Reshaping a minibinder for a CgmR-like TetR domain

The starting design is an 80-residue helical minibinder that lays its second and third helices against a helical face of its target, a TetR transcriptional regulator CgmR-like C-terminal domain-containing protein from Gammaproteobacteria. All structures and outcomes here are computed, and none has been confirmed by experiment.

Target: MHNATDTPLLQAANDDLAAHTIVANLHRAILHRMDRDSQAHGRFSRAYIAELFDIGRTISPACRPHQVDSEWITARRSWLDTVLREHPLDRRDAQLTAARHAADGFLLRACVLGCDATPEAATERVRDALIAMTRPTH

Starting design: MKVTKEIAEDYARQYLFAKNEEDKKEAALKLLLFVIVMSGYPDSEIAKAISKLVNLVENSDDLDEIIESYKDDFKKILSS

Structure prediction before any mutation:
Amino acid sequence: MHNATDTPLLQAANDDLAAHTIVANLHRAILHRMDRDSQAHGRFSRAYIAELFDIGRTISPACRPHQVDSEWITARRSWLDTVLREHPLDRRDAQLTAARHAADGFLLRACVLGCDATPEAATERVRDALIAMTRPTH
Amino acid sequence: MKVTKEIAEDYARQYLFAKNEEDKKEAALKLLLFVIVMSGYPDSEIAKAISKLVNLVENSDDLDEIIESYKDDFKKILSS
Repeated sequence: MHNATDTPLLQAANDDLAAHTIVANLHRAILHRMDRDSQAHGRFSRAYIAELFDIGRTISPACRPHQVDSEWITARRSWLDTVLREHPLDRRDAQLTAARHAADGFLLRACVLGCDATPEAATERVRDALIAMTRPTH
Repeated sequence: MKVTKEIAEDYARQYLFAKNEEDKKEAALKLLLFVIVMSGYPDSEIAKAISKLVNLVENSDDLDEIIESYKDDFKKILSS
């Protein structure tokens, strides 16, 4: 059932609910990736990066970044701060932290420019490079 | 490009008002990684640029100097 009411208060409540649903879906997807990832080092950060790039690939050019950004970004940041307490190696490692922040940046870039502004091959090369940064050094 | 400037300014405020050095380092990383991402580095150079930044932040006691060293990249994202 689609809510068509445009009152500012109802719109704000609807946007907040949508943001929390997106975060819940993100969390579930990350847990699924982690469950299938046998490398404990960087496992959370690797899953996080992969999901953010998948989300970025589907952002419509018609999506208004500032409306989605404020509620979605706030909800995601609060959630991430909480969940990282359960992943202390990912939380404390500077390279894992930088890789996650770079993925955040590329998601925001997709929100601003649209998912079609950058060739898919270039986006995949960056995704693979960030994921490689999450693996143990030999 | 107003959204890009607003994000950069928000991250800069987080850097300026960080309560401790650990939070200040993470805020500097977040700000400069956003600048690297938005300033148009070639895709083949992104991982190297990120690794360089991590080394700079982890090995320096002067985060302001590191941020100043990226001023041309800031100009690129703020002028568009």

On the binder's helix 2, L33, F34, V37 and M38 follow the target helix that runs through A98, H101, L108 and R109. On helix 3, I46 meets target F106 and V126, while I50 meets target M133.

Is the M38H variant predicted to strengthen or weaken binding? It is predicted to weaken it greatly. The methionine lies against target R109, and with histidine the binder cannot be placed reliably. A rigid, polar ring may fit poorly in this setting.

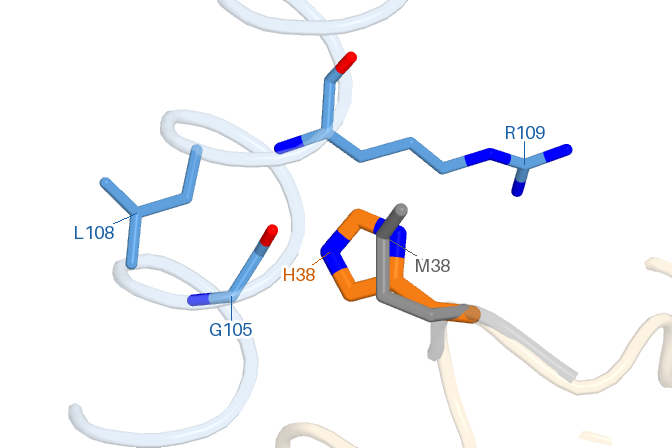
M38H overlaid on the earlier pose, with the old side chain gray, the new one orange and target G105, L108 and R109 blue. The close-ups each come from a single predicted structure, whose polar contacts are dashed; the text follows the consensus of the predictions, so the two can differ.

True or false: the I46W variant would outperform the starting design. False, it is expected to bind less well. Isoleucine rests against target F106 and V126, whereas tryptophan leaves the binding arrangement uncertain, perhaps because it needs more room.

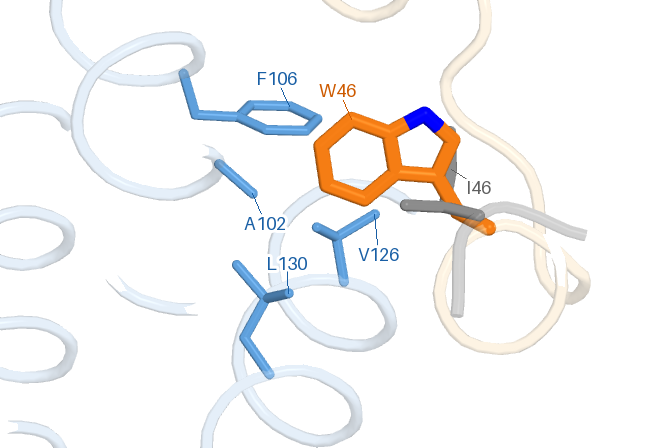
I46W with target A102, F106, V126 and L130.

Does predicted binding get worse or better with I46Y? Worse, most likely. Tyrosine reaches target F106 and V126 just as isoleucine does, so the contacts leave the drop unexplained. Together with tryptophan, it suggests a preference for a compact aliphatic side chain.

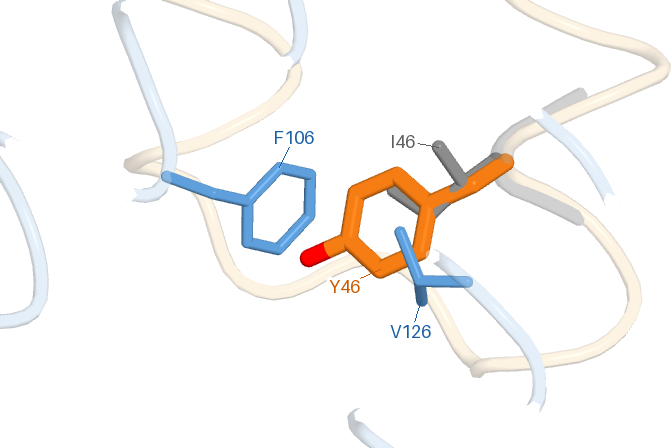
I46Y with target F106 and V126.

Suppose you need a binder at least as good as the starting design. Does S51K clear that bar? Yes, it is predicted to surpass it. On helix 3, serine only grazes target M133, while lysine settles against it, probably using its long hydrocarbon stem. This variant becomes the current lead.

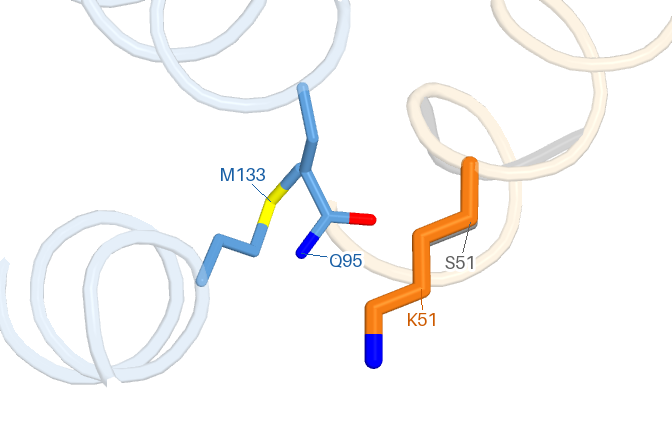
S51K with target Q95 and M133.

Is V37F together with M38D predicted to strengthen or weaken binding? To weaken it sharply. In the current lead, V37 covers target G105, F106 and R109, and M38 meets target R109 and V112. The variant has no dependable placement. Either the added bulk or the cost of burying a charge could be responsible.

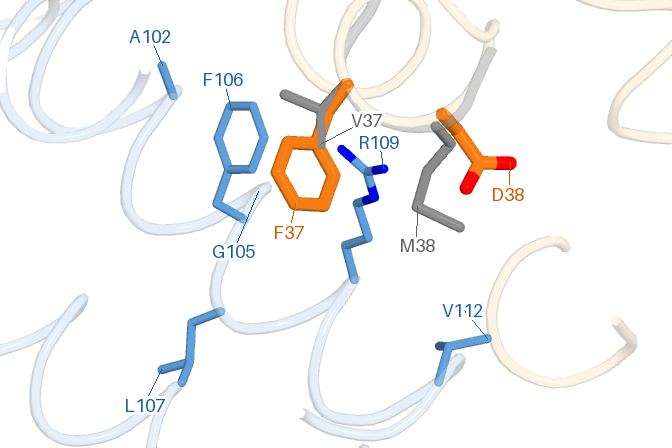
V37F and M38D overlaid on the earlier pose, with target A102, G105, F106, L107, R109 and V112.

True or false: V3F with I50L would beat the current lead. False, predicted binding is far weaker. Beforehand, V3 on helix 1 touches target P65 and I50 touches target M133; afterward, the binder's position is uncertain. Both changes stay hydrophobic, which points to shape, but neither can be singled out.

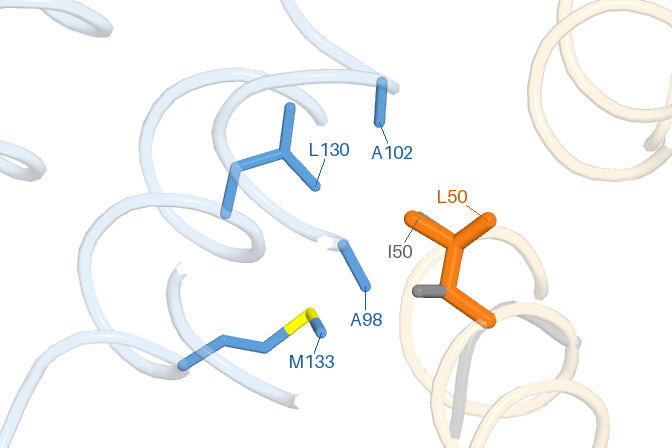
I50L with target A98, A102, L130 and M133.

Does modelled binding get worse or better with L33V? Better, most likely. Valine keeps leucine's contacts with target A98 and H101 and adds A102. Binder L29 now reaches target A94 and A98, and binder V37 reaches target A102. Binder E26 loses its hydrogen bond to target H101, but binder K30 no longer sits near the similarly positive target R77. The shorter side chain plausibly lets helix 2 nestle closer to this alanine-rich surface. L33V joins S51K in the current lead.

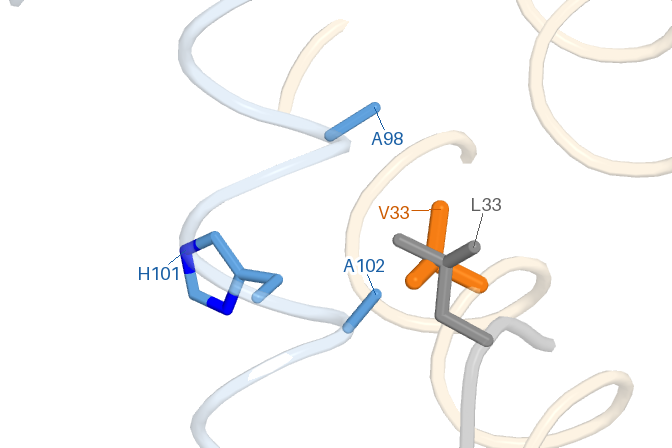
L33V with target A98, H101 and A102.

Is V37W at least as good as the current lead? No, it is predicted to fall far short. Tryptophan retains valine's target partners A102, G105 and F106, adds F53, R109 and V126, and hydrogen bonds to the target's A102 backbone. Yet binder L29 and V33 lose target A98, binder M38 loses target G105, and binder K30 again approaches target R77. The large ring seems to gain its contacts by unseating its neighbours.

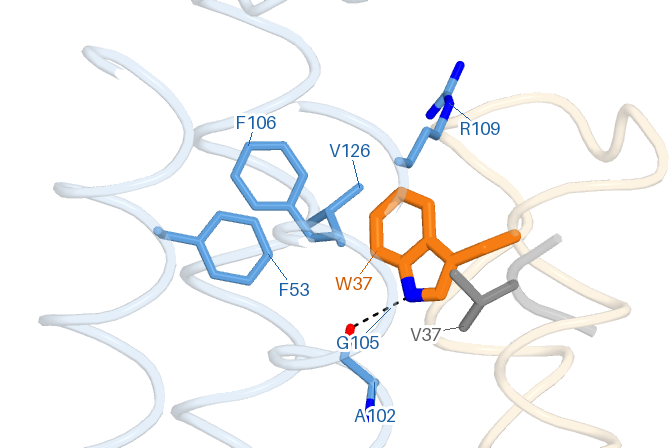
V37W with target F53, A102, G105, F106, R109 and V126.

Does S44D strengthen or weaken binding? Neither; predicted binding stays about the same. This helix 3 position has no lasting target contact as serine or aspartate. A backbone hydrogen bond appears between binder V37 and target R109 without evident benefit, and S44 stays.

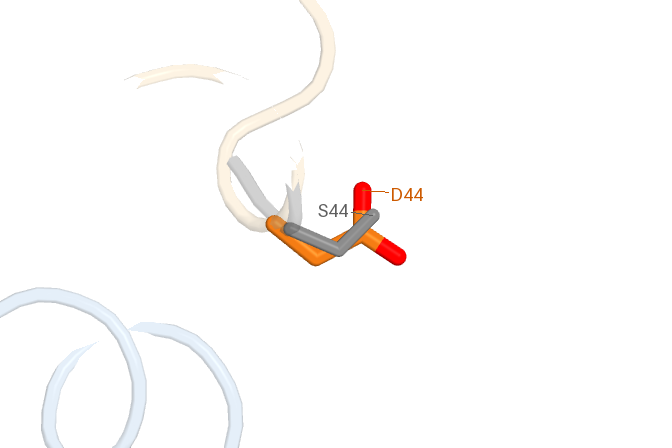
S44D, with no target residue close enough to draw.

True or false: E58I would outperform the current lead. False, the two are predicted to tie. Both side chains lean on target A94 from helix 3, suggesting that this contact needs only some hydrocarbon, which either can supply. E58 stays.

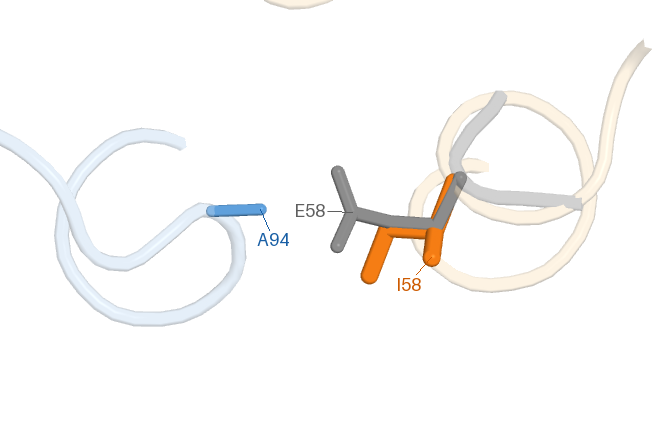
E58I with target A94.

Does predicted binding get worse or better with V3F and L29F together? Worse, most likely. Binder position 3 trades faint contact with target D69 and L108 for faint contact with V112. Binder F29 keeps target A94 and A98 but loses T97. The salt bridge from binder D10 to target R77 also goes, as do binder M38's contacts with target G105 and L108. Either ring might be shifting the helices.

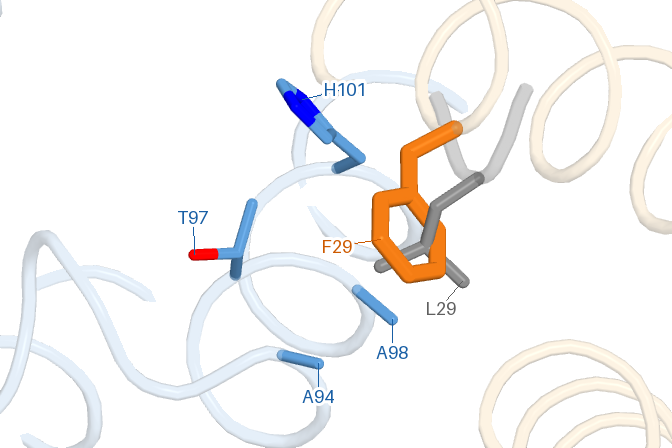
L29F with target A94, T97, A98 and H101.

Does Y41R meet the bar set by the current lead? Yes, it is predicted to match it. Neither side chain engages the target steadily from this loop, which may be why the added charge matters little. The change is not kept.

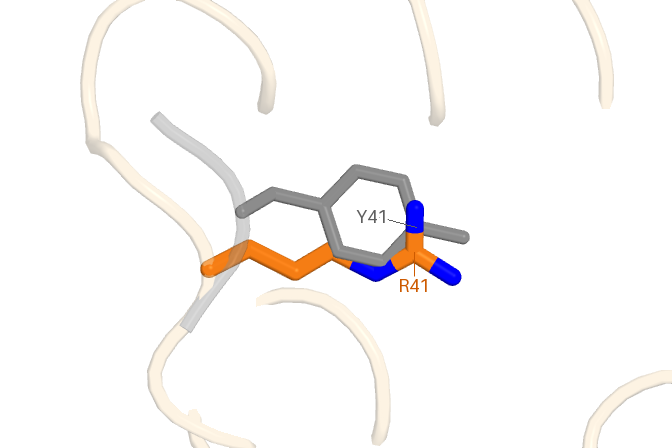
Y41R, with no target residue close enough to draw.

Is F34A predicted to strengthen or weaken binding? To weaken it greatly. The phenylalanine on helix 2 presses against target L108, while alanine makes no lasting contact. Binder I7 picks up target L108 but apparently cannot replace the ring's broad hydrophobic surface.

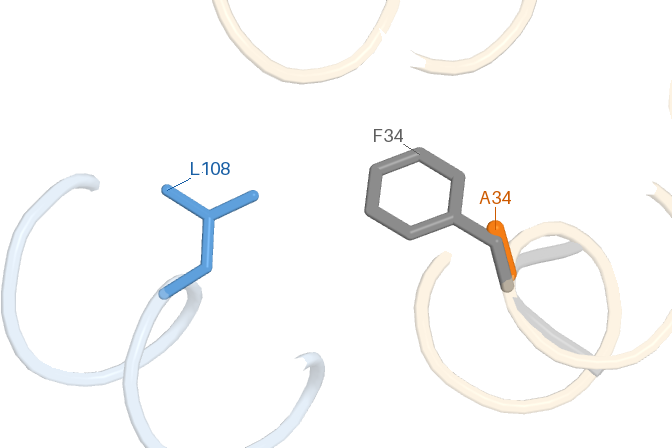
F34A with target L108.

True or false: M38F would outperform the current lead. False, modelled binding is about level. Phenylalanine covers target G105, L108 and R109 as methionine does, so this site appears to have room for a ring. The change is not kept.

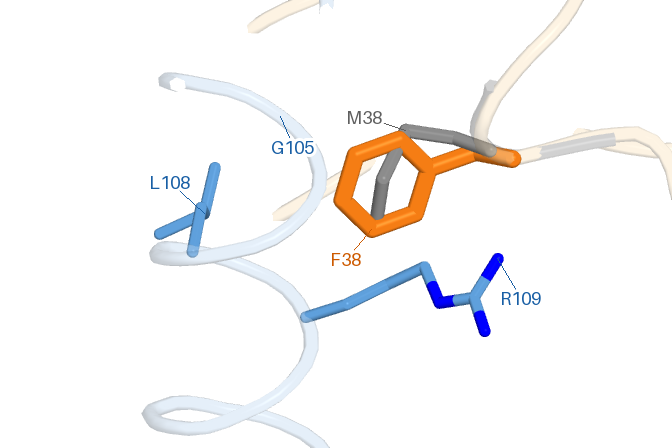
M38F with target G105, L108 and R109.

Does predicted binding get worse or better with I77V? Most likely neither. The change trims one carbon from a helix 4 residue that has no consistent target contact in either form. I77 stays.

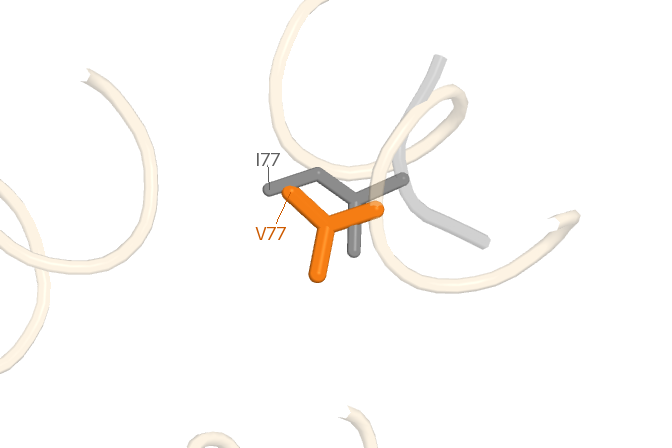
I77V, with no target residue close enough to draw.

Is E6K at least as good as the current lead? Yes, it is expected to match it. Neither glutamate nor lysine holds a target partner from this spot on helix 1, so the charge reversal probably goes largely unfelt. E6 stays.

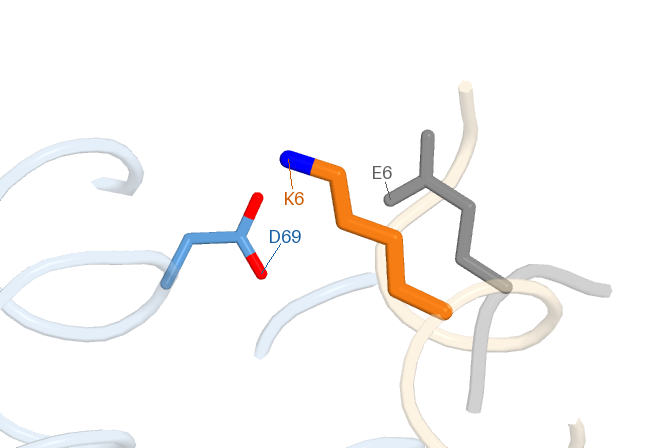
E6K with target D69.

Is I7T together with M38H predicted to strengthen or weaken binding? To strengthen it, and both changes enter the current lead. On helix 1, threonine only brushes target L108, as isoleucine does. Histidine keeps methionine's contacts with target G105, L108 and R109 and adds a hydrogen bond to the G105 backbone, which is accessible because glycine has no side chain. That bond may help, but M38H alone is strongly unfavorable in the starting design. Its value may depend on L33V, S51K or I7T, and neither new change can take sole credit.

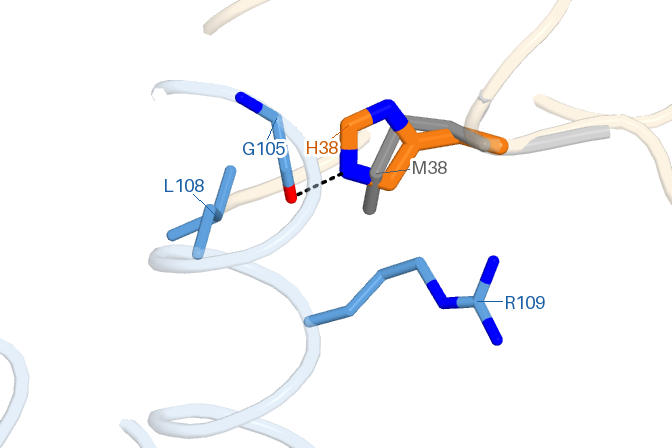
M38H with target G105, L108 and R109.

True or false: D43G would outperform the current lead. False, it is predicted to bind far more weakly. On helix 3, aspartate lies against target F106 and V126 and forms a salt bridge with target R109. Glycine merely skims target R125, V126 and A129. Despite new contacts elsewhere, binder F34 loses target L108 and binder H38 loses its hydrogen bond. Removing the charge pair, and perhaps loosening the helix, seems to disturb the wider interface.

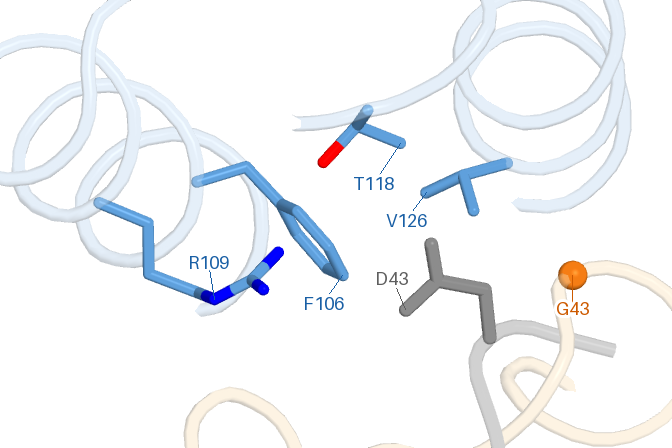
D43G with target F106, R109, T118 and V126.

The best design overall carries I7T, L33V, M38H and S51K. It is predicted to bind far better than the start, with a confidently modelled interface.

Final design: MKVTKETAEDYARQYLFAKNEEDKKEAALKLLVFVIVHSGYPDSEIAKAIKKLVNLVENSDDLDEIIESYKDDFKKILSS

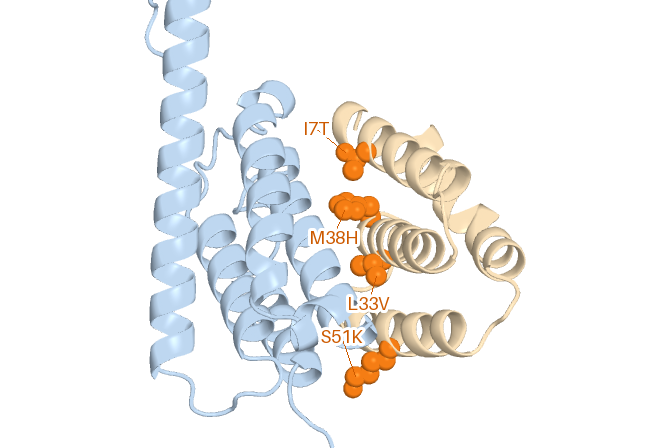
The final complex, with the target pale blue, the binder pale orange and the changed side chains as orange spheres.

Against this target, the predictions favor a helix 2 that lies close along the target stretch from A94 to R109. That means compact valines at binder positions 33 and 37 facing the target's alanines and glycine, and a large hydrophobic side chain at 34 for target L108. Binder position 38 accepts methionine or phenylalanine, while histidine is favored only alongside the other retained changes. On helix 3, the predictions favor aspartate at 43 for target R109, isoleucine at 46 for target F106, and lysine at 51, beside I50, for target M133. Binder positions 6, 41, 44, 58 and 77 tolerate the changes tried.

The predictions argue against large rings at binder positions 37 and 46, and against stripping down F34 or D43. V3F, L29F, V37F, M38D and I50L also call for caution, though each appears only in a pair.